# A nanobody against a DUF3221 domain

The binder covered a surface made of short stretches of β-strand and the neighbouring loops, where aromatic side chains lay close to acidic ones. This surface belonged to a DUF3221 domain-containing protein from Paenibacillaceae, and the binder was a nanobody of 123 residues.

Target sequence: MYRFLVILILVILLSSCNKTNGEEFTISGKVTAIDAKNHYVYVDNQGPIKYKDYNELEIGQRVTFVLYSKSKDDLWDPKLIKIKSFKSP

Starting nanobody: QVQLQESGGGLVQAGGSLRLSCTASGRTISDFSVGWFRQAPGKEREFVATVSRSGSSTDYADSVKGRFTISRDNAKNTVYLQMNSLKPEDTAVYYCAALSFSPSSRREAKFYWGQGTQVTVSS

Predicted structure:
């Protein structure tokens, strides 16, 4: 009984094979730059990270971003990197 | 640990071309997604171009799209930035960066920066 359900699930997964992105990664450190025009934040010179609340941050503030990429190839691309969560101690 | 060294910068006239190289040591560049960034005096460091580990995916800042091409040669442990139709606004120190980007969840990403190479475009 379970084996027929597994086969059905595999058929469904084959029809949706384009959704393999979303690997999570973390960038932590100090805010080193803010680009108000593009809403970019840089953490230990890492970025750009597009962040909607960029204007609430200060240079030198310690932050942690949990990000994910929509790219299968692990491409660091500001257009494809999305924020899952944000923390500031 | 990886060390990156840029080369190929210099003085060029507007409309000219220049090719930058970013060579890795300590580790193979094939382990990393690589980007080019630039910083003009008094400005913030700006994204220019990026290439995936395999070289199959690239992207560019709007200001350089159509003029600059990023590529990689993993056998030579090197990433290139071909810059055509250069403008005075392209004058900056250019940096390459290698990003450790593990598909494992919760892995901390790290940028490894080169020392930079000066590009000066005269009018």
């Amino acid at each position: 009984m379970y084996r027929f359900l597994v086969i059905l699930i595999l058929v469904i997964l084959l029809s949706s094979c384009n959704k393999t992105n979303g690997e999570e990664f973390t960038i932590s450190g100090k805010v080193t730059a803010i680009d108000a025009k593009n809403h970019y934040v840089y953490v230990d010179n890492q970025g750009p990270i597009k962040y909607k609340d960029y204007n609430e941050l200060e240079i030198g503030q310690r932050v942690t971003f949990v990000l994910y990429s929509k790219s299968k190839d692990d491409l660091w691309d500001p257009k494809l990197i999305k924020i899952k969560s944000f923390k500031s101690p | 640990q990886v060390q990156l060294q840029e080369s190929g910068g210099g003085l060029v006239q507007a409309g000219g071309s220049l090719r930058l190289s970013c060579t890795a040591s300590g580790r193979t560049i094939s382990d990393f997604s690589v980007g080019w960034f630039r910083q003009a005096p008094g400005k913030e460091r700006e994204f220019v171009a990026t290439v995936s580990r395999s070289g199959s995916s690239t992207d560019y800042a709007d200001s350089v799209k159509g003029r600059f091409t990023i590529s990689r040669d993993n056998a030579k442990n090197t990433v290139y930035l071909q810059m055509n139709s250069l403008k005075p606004e392209d004058t900056a120190v250019y940096y390459c960066a290698a990003l450790s980007f593990s598909p494992s969840s919760r892995r901390e990403a790290k940028f490894y920066w080169g020392q930079g190479t000066q590009v000066t475009v005269s009018s």

Residues are numbered sequentially along each chain, without an antibody numbering scheme, and CDR1, CDR2 and CDR3 are the nanobody's variable loops. All structures and binding outcomes described here came from a model, and none was measured. Each candidate was made by mutating the best design so far and was compared with it.

## CDR2 and CDR3 around the target's Trp76

The first candidate was T50R+S105N+K110R. Thr50 in CDR2 had rested against the target's Leu75, Trp76 and Asp77 and hydrogen-bonded to the Trp76 backbone, while Ser105 and Lys110 in CDR3 only grazed the target's Glu24 and Gln46, respectively. In terms of predicted binding, this was a step backward from the starting design. The model could not place the candidate reliably. Arginine may have been too long for the space around Thr50, though no mutation was tested alone.

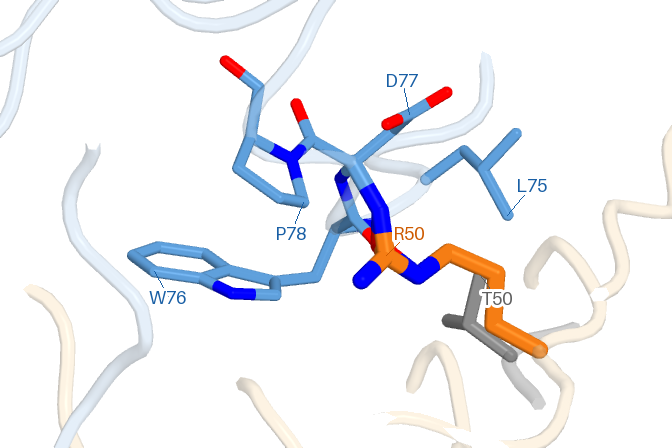
T50R, with the old side chain in gray, the new one in orange and the target's Leu75, Trp76, Asp77 and Pro78 in blue. These views use one predicted model apiece and draw its polar contacts as dashes; some don't hold up in repeat predictions, and the text doesn't count them.

T50I+S104R+R106Q replaced the same threonine, along with two CDR3 residues that brushed the target: Ser104 near Glu23 and Glu24, and Arg106 near Glu24 and Thr26. Per the model, it probably lowered affinity sharply, and no trustworthy pose emerged. Isoleucine, like arginine, lacks threonine's hydroxyl, so a lost hydrogen bond could explain both results, but the accompanying mutations left this uncertain.

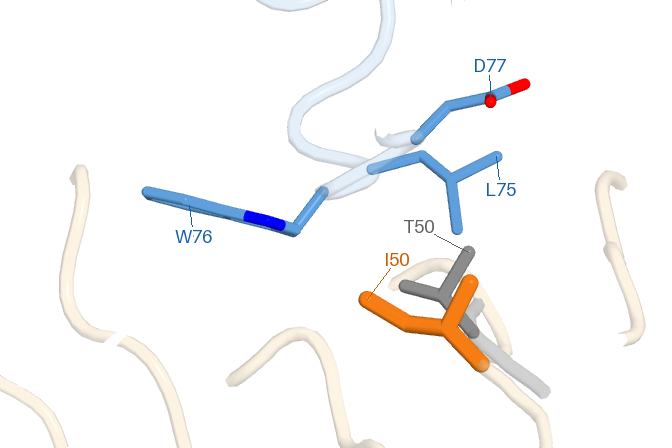
T50I beside the target's Leu75, Trp76 and Asp77.

F111T changed a CDR3 phenylalanine that packed against the target's Gln46 and Trp76 and hydrogen-bonded through its own backbone to Gln46. Against the starting design, it was predicted to lose on binding. Its placement was uncertain, but a small polar side chain would plausibly leave the ring's space unfilled.

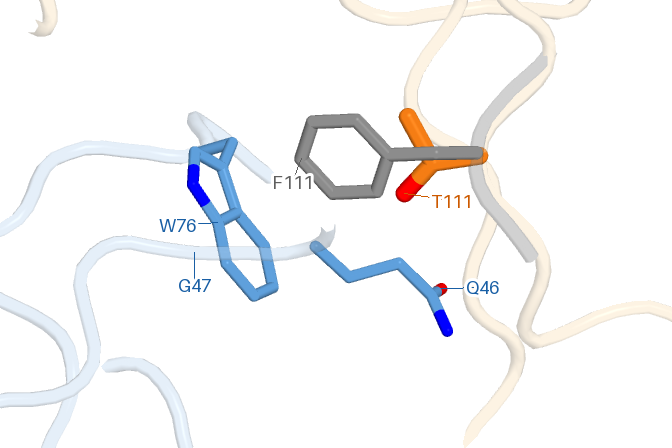
F111T laid onto the earlier design's pose, with the target's Gln46, Gly47 and Trp76.

F111L put leucine in place of that ring beside Gln46 and Trp76. The computed outcome was a less stable complex, again without a dependable pose. Hydrophobicity alone seemed insufficient, perhaps because a branched side chain cannot offer a flat face.

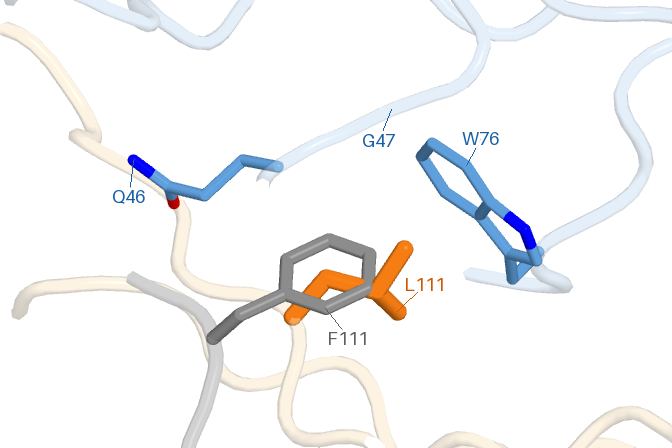
F111L near the target's Gln46, Gly47 and Trp76.

S54L replaced a CDR2 serine that hydrogen-bonded to the target's Asp73. The variant's predicted engagement with the target remained steady. Leu54 made no lasting contact, while the binder's Ser33 gained packing on the target's Leu75. The lost bond was perhaps dispensable because other CDR2 serines also reached Asp73. The mutation was not kept.

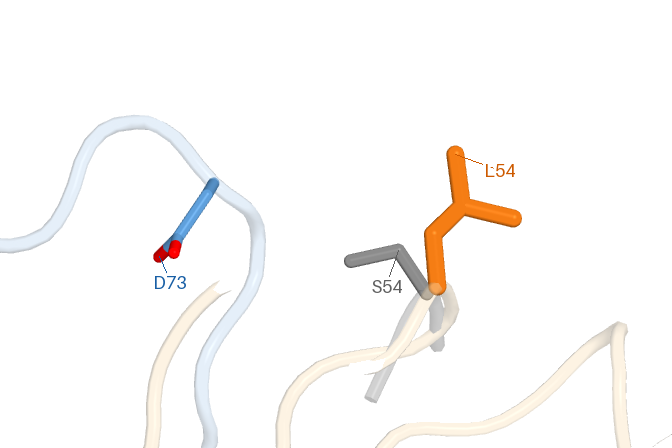
S54L and the target's Asp73.

F111Y added a hydroxyl to the ring that lay against the target's Gln46 and Trp76. In the model, this disfavored binding, and no pose was convincing. The site may have lacked room or a polar partner for the hydroxyl.

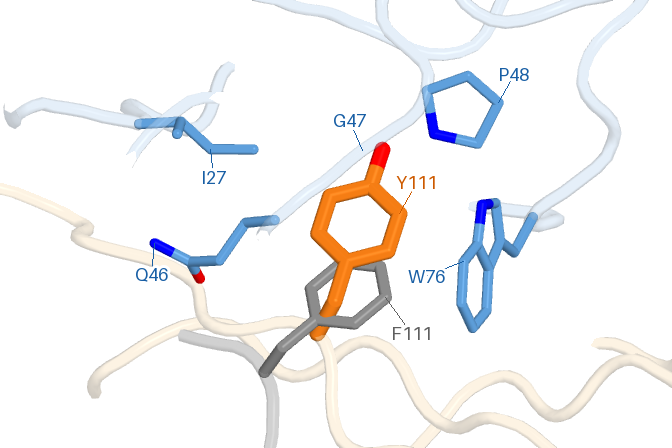
F111Y among the target's Ile27, Gln46, Gly47, Pro48 and Trp76.

A109L enlarged a CDR3 residue that touched the target's Phe25 and paired backbone to backbone with Thr26. For predicted binding, it was neither a gain nor a loss. Leu109 reached Ile27 and Trp76 as well as Phe25, but the backbone bond disappeared, as did the bond from the binder's Ser52 to the target's Asp73. Extra packing may have offset lost hydrogen bonding, and alanine stayed.

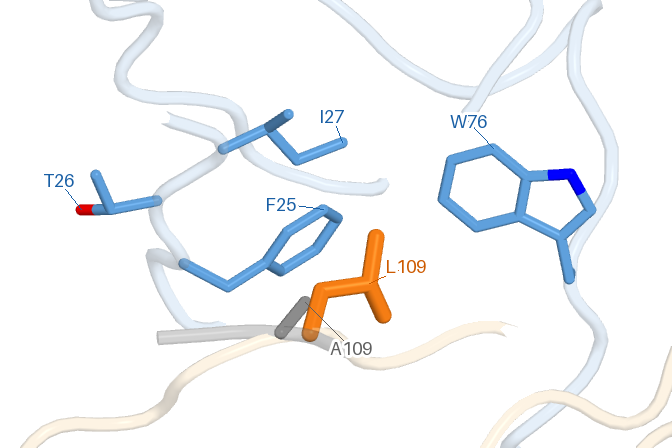
A109L against the target's Phe25, Thr26, Ile27 and Trp76.

S52Y replaced a CDR2 serine that both packed against and hydrogen-bonded to the target's Asp73. According to the model, it probably reduced affinity by a wide margin. The candidate could not be positioned with confidence, suggesting that a bulky ring did not fit so near the target's loop.

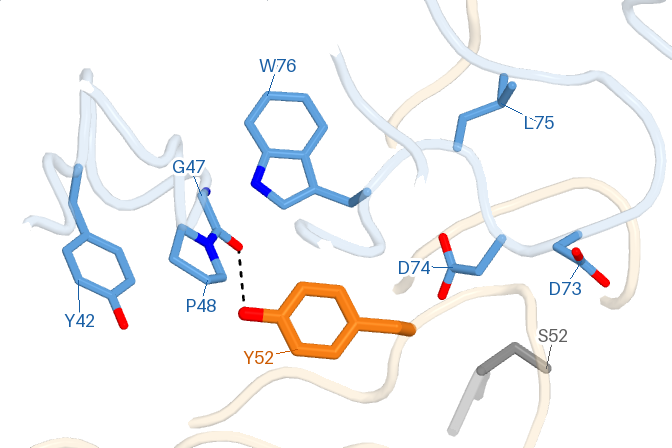
S52Y with the target's Asp73 to Trp76, Tyr42, Gly47 and Pro48.

S33G+S52G+L99M changed one residue in each CDR. Ser33 had hydrogen-bonded to the backbone of the target's Trp76, Ser52 had bonded to Asp73, and Leu99 had packed on Trp76. Against the starting design, it was predicted to win on binding, and it became the best design so far.

The glycines only skimmed the target's loop, and Met99 kept the Trp76 packing. The binder's Arg53 gained hydrogen bonds to the backbones of the target's Lys72 and Asp73, and framework Glu44 met the target's Ala33. Removing side chains may have let CDR2 settle differently, consistent with the S52Y result, although no single mutation could be credited.

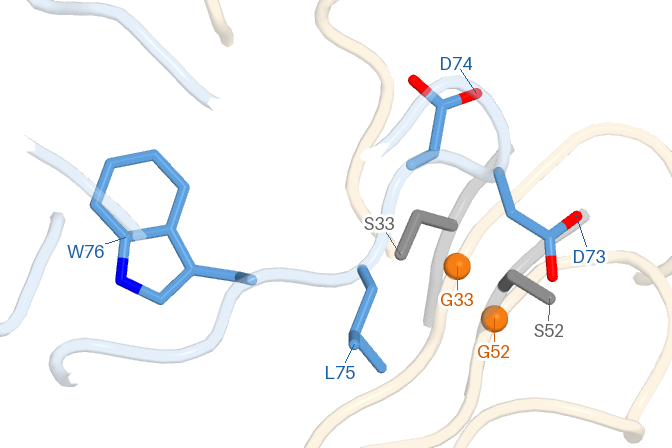
S52G and S33G beside the target's Asp73, Asp74, Leu75 and Trp76.

## The aromatic residues of CDR3 and the Asp73 loop

F111Y was tried on this new background, where Phe111 still lay against the target's Gln46 and Trp76. The modelled outcome was a strongly destabilized complex with no reliable pose. The mutations elsewhere had apparently done nothing to accommodate the hydroxyl.

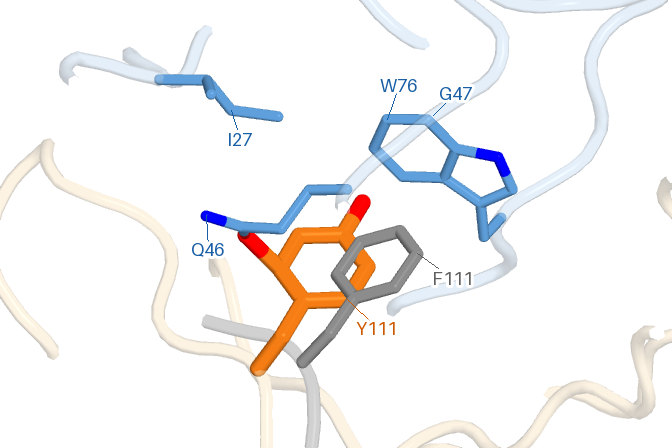
F111Y near the target's Ile27, Gln46, Gly47 and Trp76.

F101W enlarged a CDR3 ring that packed on the target's Phe25, Ser69, Asp74, Leu75 and Trp76, while its backbone bonded to Asp74. The variant's predicted engagement with the target intensified, and the mutation was carried forward. Trp101 gave up Ser69, reached Glu23 and kept the other contacts. The broader indole probably covered this partly hydrophobic patch more fully.

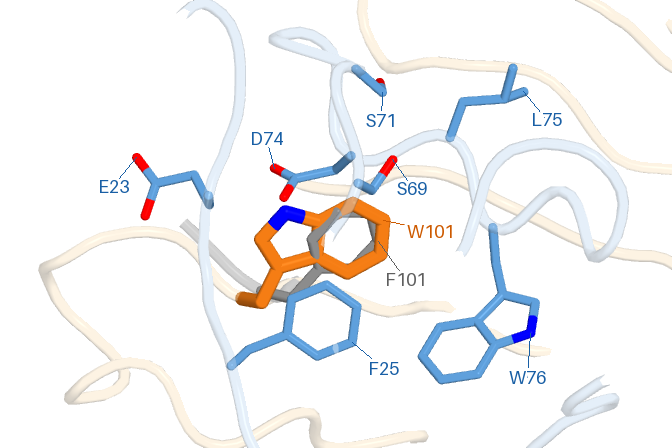
F101W among the target's Glu23, Phe25, Ser69, Ser71, Asp74, Leu75 and Trp76.

G55A added a methyl group to a CDR2 glycine at the fringe of the target's Asp73. The model indicated that this disfavored binding. Ala55 had no persistent contact, and the binder's Ser54 lost its bond to Asp73 while Ser57 gained one. That exchange did not explain the result, though glycine may have allowed a turn that alanine strained.

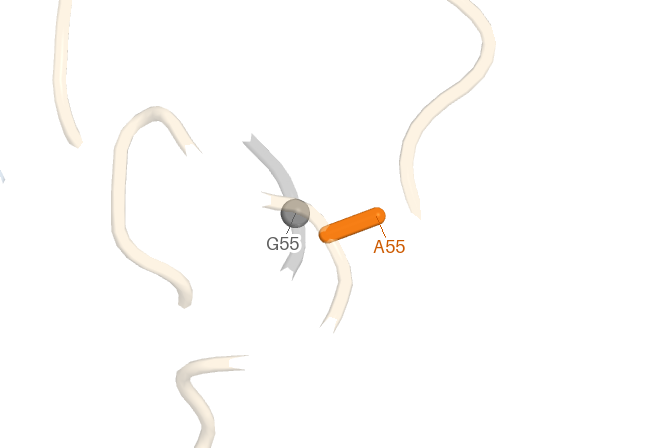
G55A, with no target residue close enough to be drawn.

F111W enlarged the ring that packed on the target's Gln46, Gly47 and Trp76. In predicted binding, it was a long step backward from the best design so far. Trp111 touched the same residues but lost the backbone bond to Gln46. The binder's Trp101 regained Ser69, but Arg107 lost its salt bridge to the target's Glu23 and its backbone pairing with Thr26, and Thr50 lost contact with Asp77. The larger ring probably displaced CDR3.

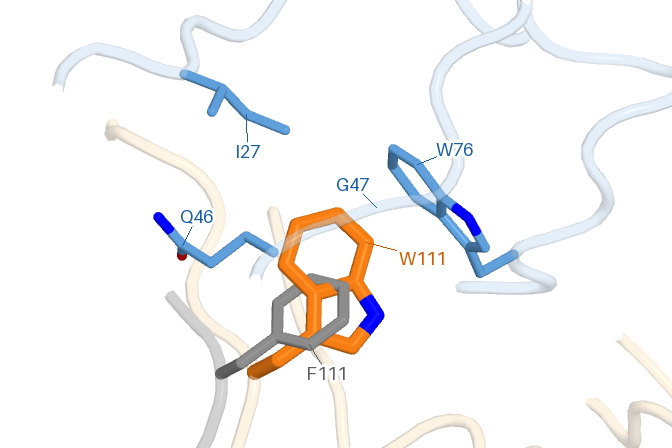
F111W against the target's Ile27, Gln46, Gly47 and Trp76.

M99N+S100N+W101F altered consecutive CDR3 residues. Met99 had packed on the target's Trp76, Ser100 had grazed Asp74, and Trp101 had covered the patch around Phe25. Per the model, affinity probably fell steeply.

Asn99 traded Trp76 packing for a bond to the Asp74 backbone, Asn100 stayed peripheral, and Phe101 exchanged Glu23 for Ser69 and Ile81. The binder also lost the contacts of Phe47 with the target's Tyr42, Arg107 with Glu23 and Ala109 with Ile27. Undoing F101W likely cost something, and a polar residue at 99 may have added to the loss.

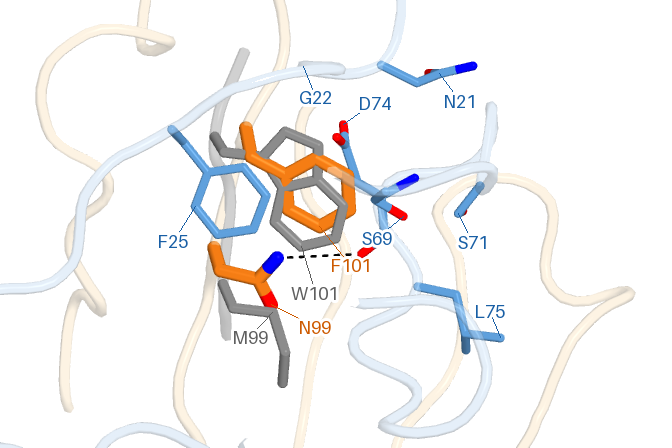
W101F and M99N with target residues including Phe25, Ser69, Ser71, Asp74 and Leu75.

## The edge of CDR2 and the target's Leu75 to Lys79

D59N removed the charge from a CDR2 aspartate that formed a salt bridge with the target's Lys79 but also pressed against the negatively charged Asp77. Against the best design so far, it was predicted to win by a large margin, and it was kept.

Asn59 hydrogen-bonded to both Asp77 and Lys79. An amide can donate to a carboxylate and accept from a lysine, so it probably relieved the repulsion while satisfying both neighbours. Elsewhere, the binder's Arg45 gained contact with the target's Asn45 and Ser57 with Asp73. Phe47 shifted its packing from Pro78 to Tyr42, and Thr50 lost packing on Leu75 and Asp77.

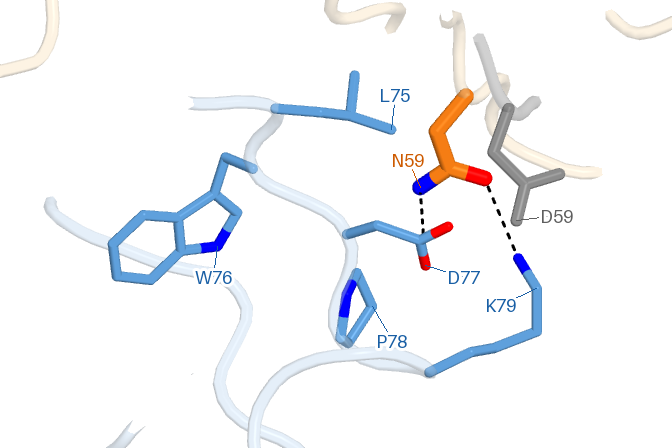
D59N beside the target's Leu75, Trp76, Asp77, Pro78 and Lys79.

T58E introduced a charge at a CDR2 position that only brushed the target's Leu75. The computed stability of the complex was essentially unchanged, and threonine was retained. Glu58 was just as peripheral, probably leaving its charge in solvent.

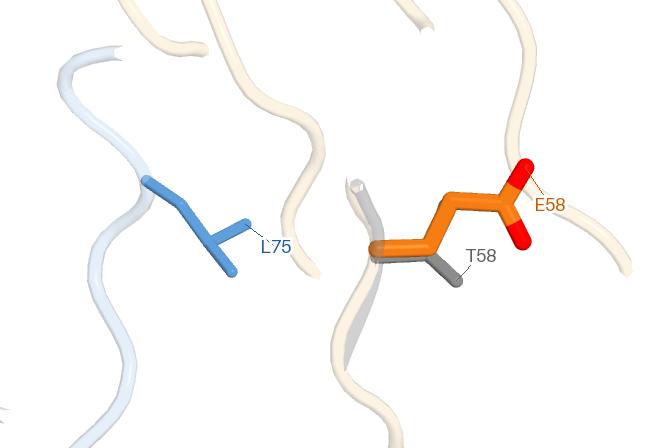
T58E near the target's Leu75.

G33L+S56T+N59Y changed Gly33 and Ser56, which lightly touched the target's Asp74 and Asp73 respectively, and Asn59, which bonded to Asp77 and Lys79. The variant's predicted engagement with the target faded.

Leu33 packed on Asp74, Thr56 remained marginal, and Tyr59 lay across Asp77, Pro78 and Lys79 without the amide's hydrogen bonds. The binder's Phe37 gained packing on the target's Tyr42 and Gly47, and the Ser57 backbone bonded to Asp73, but Trp101 lost its packing on Asp74. Lost bonds at 59 or crowding at 33 could each have been responsible.

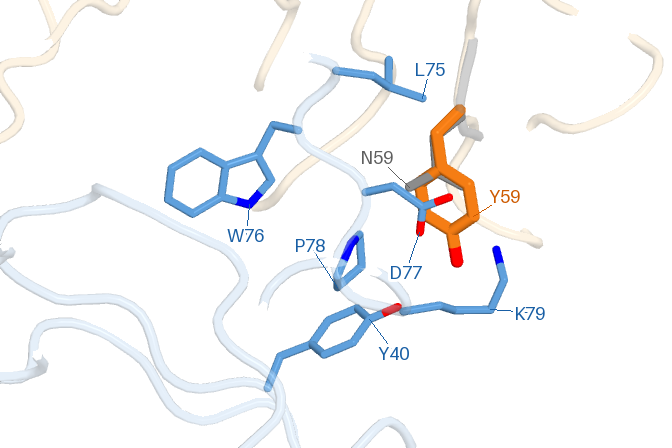
N59Y with the target's Tyr40 and Leu75 to Lys79.

T58V swapped a hydroxyl for a methyl group at the binder position skimming the target's Leu75. Its modelled influence on binding was neutral, and it was not adopted. Val58 hardly touched Leu75 either, suggesting that this side chain mattered little.

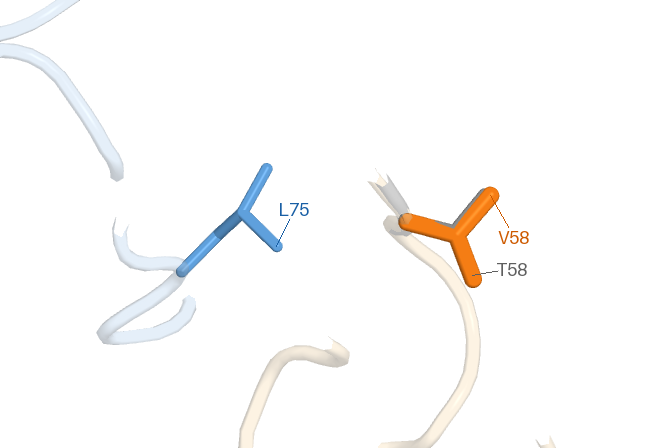
T58V near the target's Leu75.

## CDR3 between the target's Gln46 and Trp76

F111L was tested on the design carrying Asn59, where Phe111 still packed on the target's Gln46 and Trp76. In terms of predicted binding, it was a large step backward, and the model found no secure pose. As before, leucine seemed unable to reproduce the ring's fit.

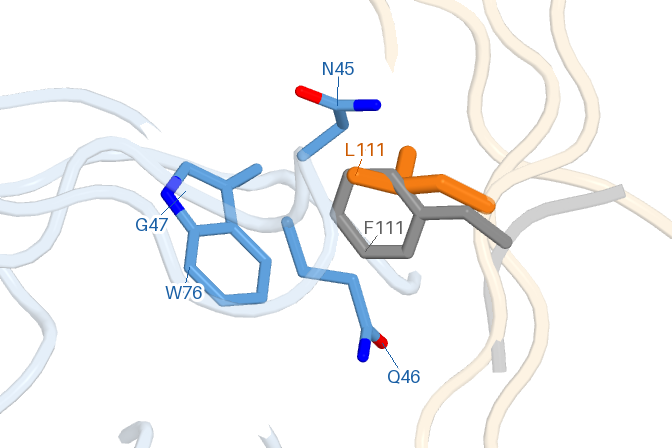
F111L among the target's Asn45, Gln46, Gly47 and Trp76.

## The interface as a whole

The best design overall carried S33G+S52G+D59N+L99M+F101W. It was predicted to bind far better than the starting nanobody, and its interface was modelled with confidence.

Final nanobody: QVQLQESGGGLVQAGGSLRLSCTASGRTISDFGVGWFRQAPGKEREFVATVGRSGSSTNYADSVKGRFTISRDNAKNTVYLQMNSLKPEDTAVYYCAAMSWSPSSRREAKFYWGQGTQVTVSS

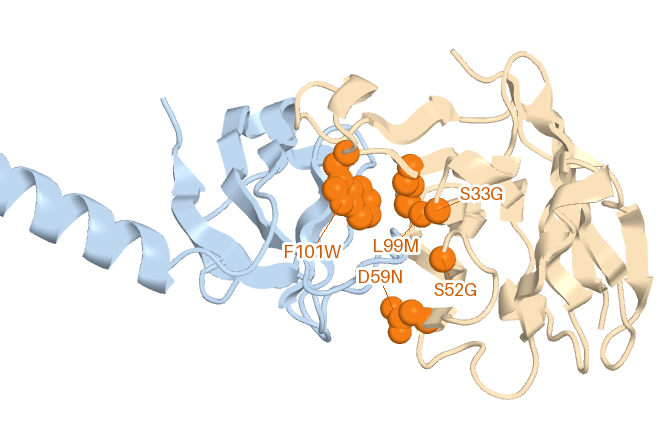
The whole final complex, with the target in pale blue, the binder in pale orange and the side chains that differ from the start as orange spheres.

The predictions favored a binder that surrounded the target's Trp76 with well-fitted side chains, namely Thr50, Met99, Trp101 and Phe111. Position 101 did better with tryptophan, which also covered the target's Phe25. Position 111 favored phenylalanine over threonine, leucine, tyrosine and tryptophan. The backbones of the binder's Arg107 and Ala109 paired with the target's Thr26, and framework Phe47 rested on the target's Tyr42 and Pro48.

Along the target's acidic loop, the predictions favored a neutral amide at binder position 59, able to bond to both Asp77 and Lys79. The binder's Arg53 paired with Asp74, and nearby serines bonded to Asp73. Glycine suited position 55, and glycines at 33 and 52 were favored as a set with Met99. Positions 54, 58 and 109 tolerated the substitutions tried, without predicted gain.

The model argued against a negative charge facing the target's Asp77, a bulky ring at binder position 52 and any tested replacement of Phe111. Less firmly, since these mutations came in combinations, it also argued against replacing Thr50 or putting a polar side chain at 99.